How does a small protein grip a surface crowded with negative charge? This site, on the PEGA domain protein from Methanobrevibacter filiformis, is made mostly of loops and is rich in aspartate and glutamate. Their carboxylates interact well with water, and a binder has to make up for any water it displaces.

Target sequence: MVVNNHPLANVSVNVKDQDEANLQGVFVEIVGTEITCTTGSGGGCTLQEVPLGNISYTAVKDGYVTGNGTFTVTSNSGTLEITLTEEE

Starting minibinder, 92 residues: NNSSDLERYRQALAELRRAMRRVIRAARRLGEPFAEIVRELEELNEEAKEVQDAAKEGEISAEELRRLILLFAERFIELAMRFIRLARRLAQ

Predicted starting complex, target first:
């Protein structure tokens, strides 16, 4: 059953630091929605039931410069890859 | 599994380099008395970066990477102890 007549997809997220070390505990949010996930020990989490199209996101962790960006969600979209840089 | 081991060791090296950066930032904030320790930590971190890049390019075996990480960790601990001792001396 199609709810709200808008196609949706789950989006896998992976967050790493500037040396490509996995970052757990990163709070990821699609701007303007309640769709969030927090990364686990492997640096990953899943955003559930995201509307297809171009979205804006934030990624927040204490001690890191907040990440911002856009991502195009499709039925076959790849992983949303985010790099956070440590604060000076 | 060499592929799995290599990835685990690459993550370990990246985490060690993260620890180095945290000590570097802390030492820089404490100022000129720590300048030599900062310089030595920065050199160590650059050496570790070169190994990290070589591992990413597949130029280093998992076994060799593990050995190099242990050597970097030993040198890092020595510098961290020098940092702690100096900080304690200056706090008196």
């Amino acid at each position: 059953m199609v709810v709200n007549n808008h196609p949706l997809a789950n989006v896998s997220v992976n967050v790493k630091d500037q040396d490509e070390a996995n970052l757990q505990g990163v709070f990821v949010e699609i701007v303007g929605t309640e769709i969030t996930c927090t990364t686990g020990s492997g640096g990953g989490c899943t955003l559930q039931e995201v509307p297809l199209g171009n979205i804006s996101y934030t990624a927040v962790k204490d001690g890191y410069v907040t990440g911002n960006g856009t991502f195009t969600v499709t039925s076959n979209s790849g992983t949303l890859e985010i790099t956070l840089t440590e604060e000076e | 599994n060499n592929s799995s081991d290599l990835e685990r060791y690459r993550q370990a090296l990246a985490e060690l380099r993260r620890a180095m950066r945290r000590v570097i930032r802390a030492a820089r904030r404490l100022g000129e008395p720590f300048a030599e320790i900062v310089r030595e930590l920065e050199e160590l971190n650059e050496e570790a970066k070169e190994v990290q890049d070589a591992a990413k390019e597949g130029e280093i075996s998992a076994e060799e990477l593990r050995r190099l990480i242990l050597l970097f960790a030993e040198r890092f601990i020595e510098l961290a102890m020098r940092f702690i001792r100096l900080a304690r001396r200056l706090a008196q």

All structures and binding outcomes here come from computation, not from measurement.

At the start, the binder's helix 1 lies against target residues D17 to N22 and reaches target E86 and E88. From helix 2, binder Q52 and K56 meet target D19 and E20, respectively. Each mutant is made from the best design so far and compared with it.

## Mutant 1: position 17

Should you prioritize R to E at position 17 when choosing binders to make?

Prediction: No, expected binding falls sharply.

Binder R17, on helix 1, forms a salt bridge with target D19. With glutamate there, the binder cannot be placed reliably on the target. Repulsion between neighboring carboxylates is the likely cause. The starting design stays.

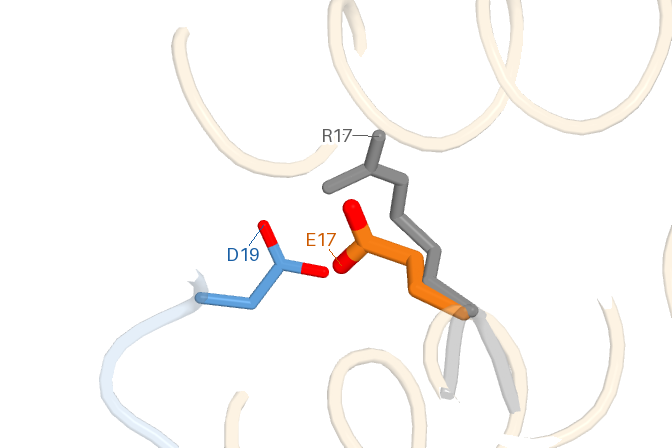
R to E at position 17, overlaid on the earlier pose, with the old side chain in gray, the new one in orange and target D19 in blue. Here and below, any dashes link polar atoms that lie close in one sampled model; the text goes by what most predictions agree on, which may be fewer bonds.

## Mutant 2: position 15

Is a colleague right to think that E to K at position 15 weakens binding?

Prediction: No, the mutant is expected to bind more strongly.

Binder E15, on helix 1, has no lasting contact with the target. Lysine just grazes target A21 and N22, and binder Q11 now rests against A21. Trading a negative charge for a positive one near an acidic surface may matter more than these light contacts. K15 is carried forward.

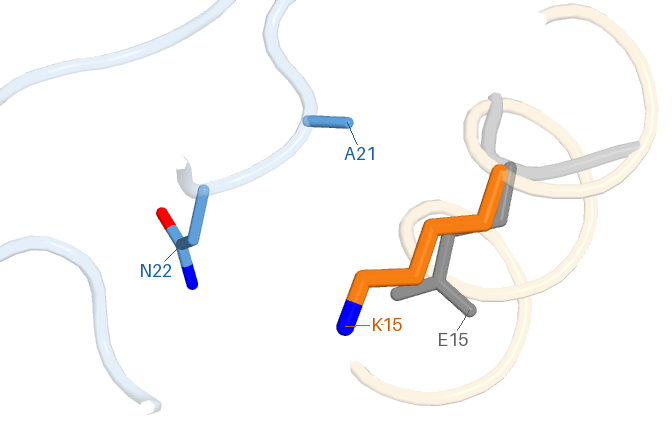
E to K at position 15, with target A21 and N22.

## Mutant 3: position 18

Does R to H at position 18 make a better or a worse binder?

Prediction: A worse binder, as modelled.

Binder R18, on helix 1, forms a salt bridge with target D17 and a hydrogen bond to the backbone of target N22. Histidine, shorter and mostly neutral, manages only a hydrogen bond to D17. Binder R21 also loses its bridge to D17, and binder A14 leaves target D19. New contacts from binder R22 and Q52 apparently cannot compensate. R18 stays.

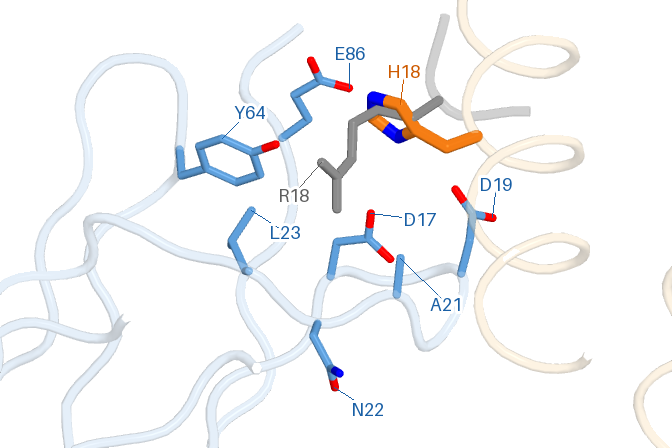
R to H at position 18, with nearby target residues including D17, D19 and N22.

## Mutant 4: position 11

What would you anticipate from Q to R at position 11?

Prediction: A large decline in computed binding.

Binder Q11, on helix 1, hydrogen bonds to the backbone of target E20 and N22, bonds to the N22 side chain and lies against target A21. The arginine mutant has no dependable bound arrangement. This loop probably needs the size and shape of glutamine, whose amide both donates and accepts hydrogen bonds. The swap is dropped.

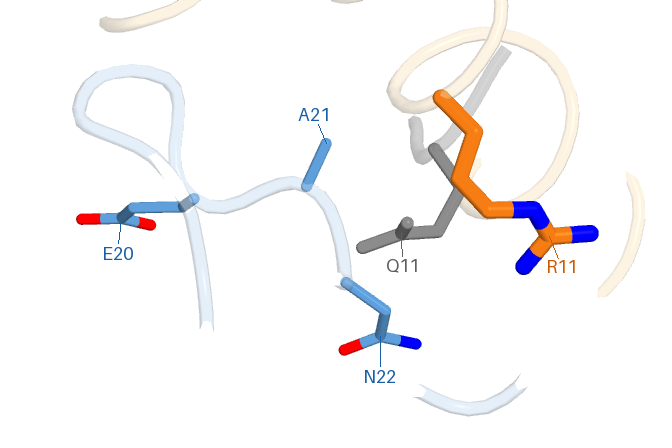
Q to R at position 11, with target E20, A21 and N22.

## Mutant 5: position 17

Is binding impaired by R to M at position 17?

Prediction: Yes, modelled binding is impaired.

Methionine still lies against target D19 but cannot form arginine's salt bridge. Added contacts from binder R22, Q52 and K56 do not rescue the design. A long, flexible side chain seems to fit here, though a neutral one offers a carboxylate less. R17 stays.

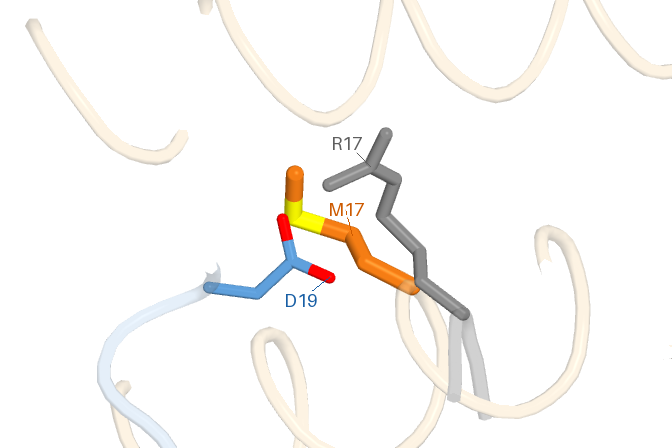
R to M at position 17, with target D19.

## Mutant 6: position 9

How does Y to R at position 9 alter the interaction with the target?

Prediction: The computed interaction is enhanced.

Neither side chain at this helix 1 position keeps in touch with the target, yet the interface shifts. Binder R22 gains a salt bridge to target E86, while binder R25 and Q52 gain hydrogen bonds to the backbone of target E87 and D19, respectively. The bridges from binder R10 to target E20 and from binder R17 to D19 disappear, as does the contact of binder A14 with D19.

Extra positive charge may help from a distance, but these mixed changes do not settle the cause. R9 is carried forward with K15.

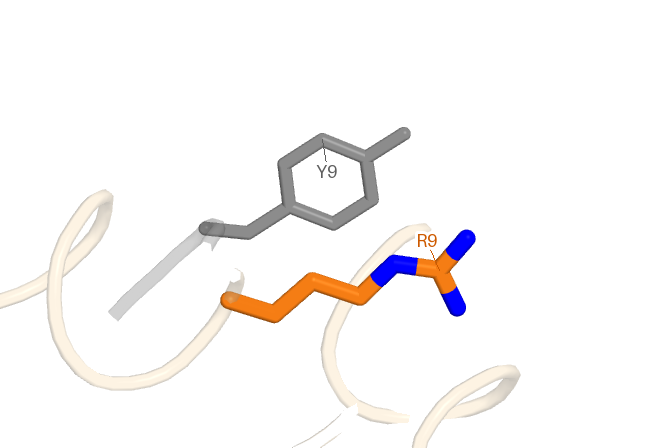
Y to R at position 9, with no target residue near enough to draw.

## Mutant 7: position 7

Does E to D at position 7 deserve priority for making?

Prediction: No, expected binding drops steeply.

The swap shortens a helix 1 side chain and keeps its charge, and neither version holds a target contact. Binder R10 and R17 regain their salt bridges, binder R18 regains its bond to the backbone of target N22, and binder D53 no longer sits near the like charge of target E20. These changes look favorable, so the contacts do not explain the result. E7 stays.

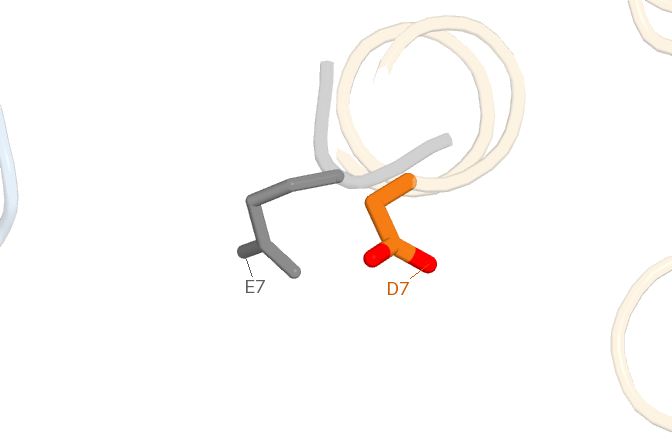
E to D at position 7, with no target residue near enough to draw.

## Mutant 8: position 25

A colleague suspects that R to I at position 25 weakens binding. Do you agree?

Prediction: No, modelled binding is stronger.

Binder R25, on helix 1, hydrogen bonds to the backbone of target E87 and E88 and leans on E88. Isoleucine makes no persistent contact, but binder R29, a helical turn along, now bonds to the E88 backbone. That may be a more comfortable way to hold the end of the target chain. I25 is carried forward with R9 and K15.

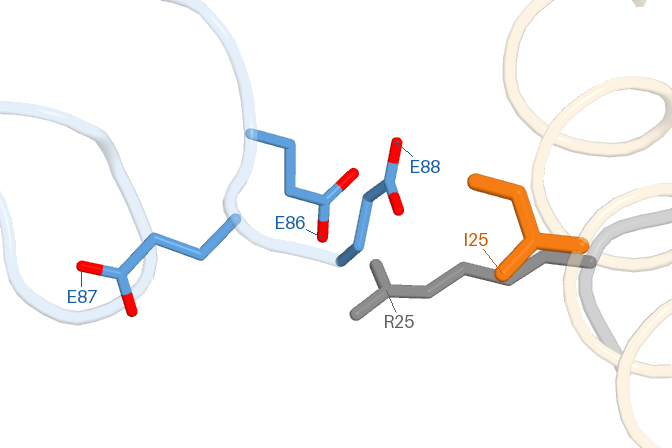
R to I at position 25, with target E86, E87 and E88.

## Mutant 9: position 29

Would you judge the binder better or worse with R to Y at position 29?

Prediction: Much worse in computed binding.

The hydrogen bond from binder R29 to the backbone of target E88 is lost, and tyrosine finds no stable replacement. Binder Q11 also loses its contact with target A21. With R25 already gone, R29 plausibly serves as the tether at this end of helix 1. It stays.

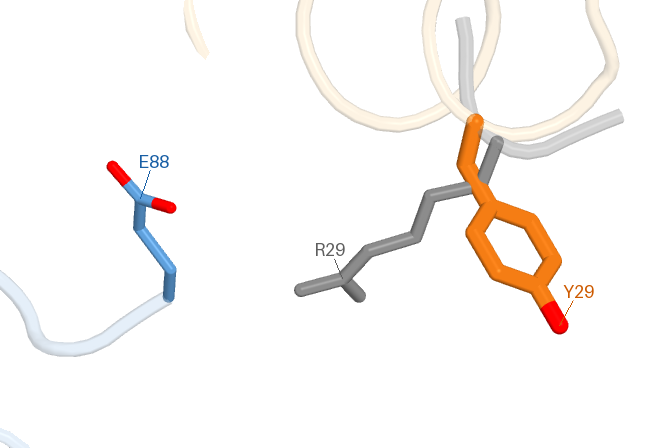
R to Y at position 29, with target E88.

## Mutant 10: position 18

If you try R to I at position 18, what outcome do you expect?

Prediction: A steep decline in modelled binding.

In the best design so far, binder R18 pairs with target D17 and lies against target D19. With isoleucine, no convincing complex emerges. A short, branched hydrocarbon presumably has neither the reach nor the charge for these aspartates. The swap is dropped.

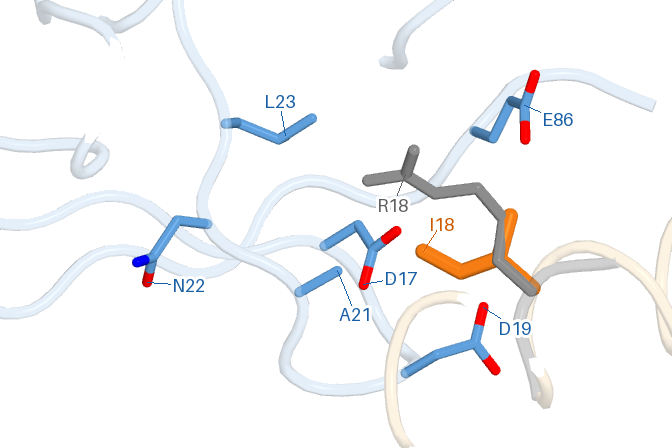
R to I at position 18, overlaid on the earlier pose, with target residues including D17, D19 and N22.

## Mutant 11: position 17

Does R to F at position 17 impair binding?

Prediction: Yes, expected binding is severely impaired.

Binder R17 now rests against target D19 without a salt bridge, yet phenylalanine leaves the binder's placement uncertain. Taken with glutamate and methionine, this suggests that both flexibility and positive charge are useful here, and a rigid aromatic ring has neither. R17 stays.

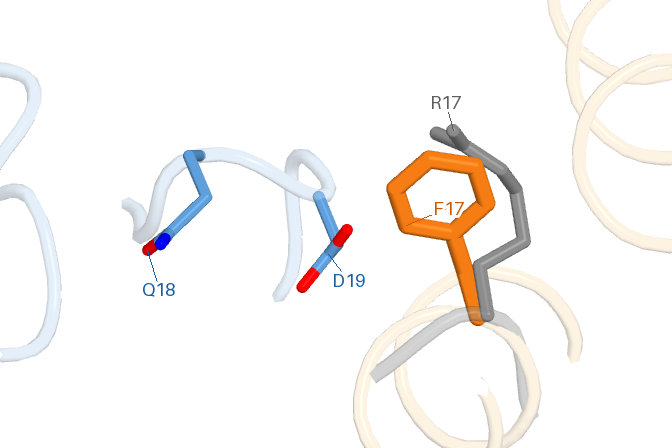
R to F at position 17, overlaid on the earlier pose, with target Q18 and D19.

## Mutant 12: position 52

What does Q to N at position 52 do to the interaction?

Prediction: It leaves computed binding about the same.

Binder Q52, on helix 2, hydrogen bonds to the backbone of target D19 and touches target E20. The shorter asparagine hydrogen bonds to E20 instead, and binder R10 regains its salt bridge with E20. Gains and losses appear to balance. The best design so far keeps Q52.

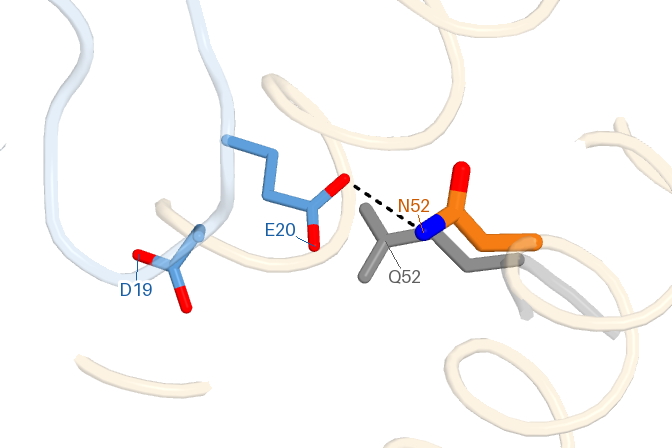
Q to N at position 52, with target D19 and E20.

## Mutant 13: position 22

Should R to L at position 22 be high on your list to make?

Prediction: No, modelled binding falls a long way.

Binder R22, on helix 1, forms a salt bridge with target E86, which leucine only brushes. Binder R29 also loses its bond to the backbone of target E88, so the bridge may help hold the target's whole tail in place. R22 stays.

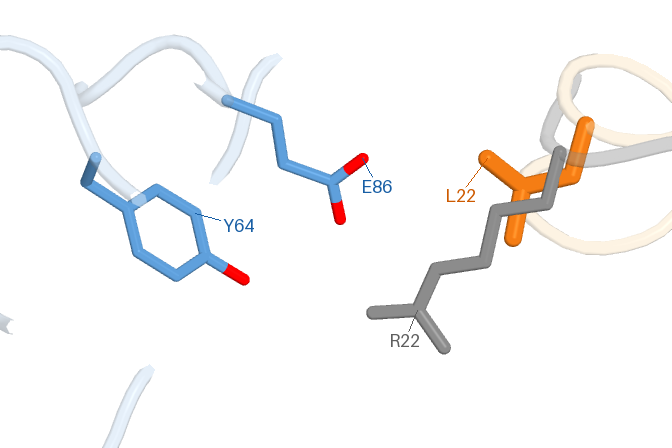
R to L at position 22, with target Y64 and E86.

## Mutant 14: position 11

Is it true, as a colleague thinks, that Q to N at position 11 gives poorer binding?

Prediction: Yes, binding is expected to be far poorer.

Asparagine keeps the backbone hydrogen bond and packing at target N22, but gives up glutamine's contacts with target E20 and A21. Binder R29 also lets go of target E88. Since the longer arginine fares badly too, this position seems to need an amide at glutamine's reach. Q11 stays.

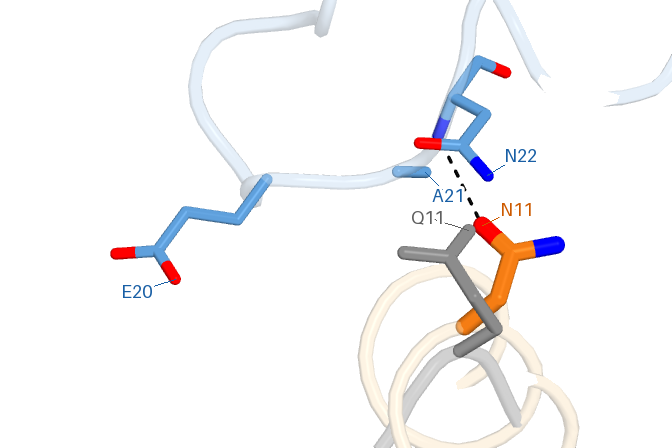
Q to N at position 11, with target E20, A21 and N22.

## Mutant 15: position 18

Does R to A at position 18 turn this into a better or a worse binder?

Prediction: A far worse binder, as computed.

Alanine removes the side chain that meets target D17 and D19, and no reliable binding mode remains. Alanine is too small to crowd the site, which suggests that the histidine and isoleucine mutants also suffer from losing arginine's charge and reach. R18 stays.

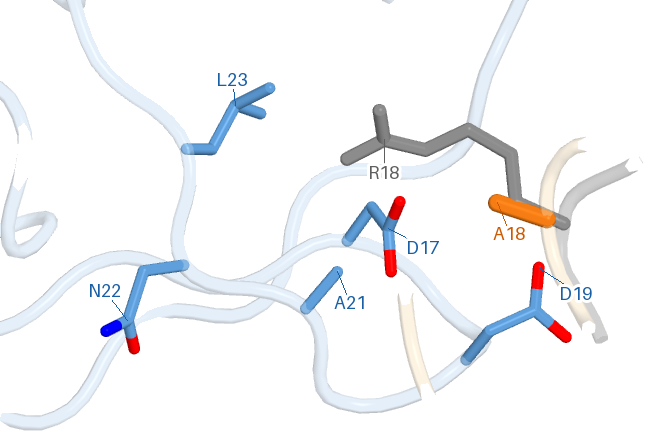
R to A at position 18, with target D17, D19, A21, N22 and L23.

## Mutant 16: position 14

What would you expect for binding after A to V at position 14?

Prediction: A large decline in the modelled interaction.

Binder A14, on helix 1, sits against target A21. The valine mutant has no well-defined position on the target. Its extra methyl groups probably keep the helix from approaching the loop closely. The swap is dropped.

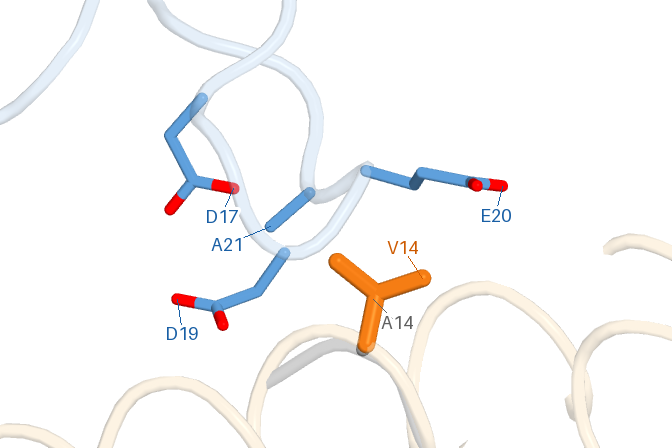
A to V at position 14, overlaid on the earlier pose, with target D17, D19, E20 and A21.

## The resulting design

The overall best is mutant 8, which carries Y to R at position 9, E to K at position 15 and R to I at position 25. It is predicted to bind far better than the start, and its interface is modelled with confidence.

Final sequence: NNSSDLERRRQALAKLRRAMRRVIIAARRLGEPFAEIVRELEELNEEAKEVQDAAKEGEISAEELRRLILLFAERFIELAMRFIRLARRLAQ

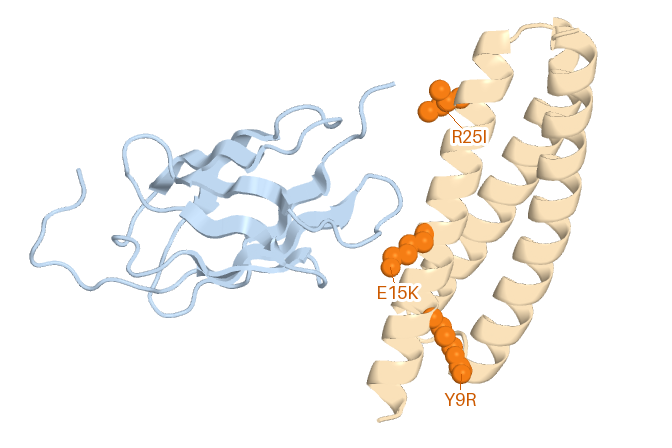
The final complex, with the target in pale blue, the binder in pale orange and the side chains that differ from the start as orange spheres.

## What this target wants

The predictions favor long, positive side chains facing the target's carboxylates: binder R18 at D17, R22 at E86 and R17 beside D19. Binder R29 holds the backbone of target E88. Binder R21 bridges to target D19 and E86, and binder K56 to target E20, though neither is tested by a swap.

Against target E20 to N22, they favor a close fit, with glutamine at binder position 11 and a small alanine at 14. Position 52 accepts either amide. Positive residues help at peripheral positions 9 and 15, but arginine is not always preferred: isoleucine does better at 25.

On these predictions, avoid neutral or acidic replacements for binder R17, neutral ones for R18, R22 and R29, extra bulk at 14 and a change of reach at 11. Keep E7 too, although its contacts offer no reason why.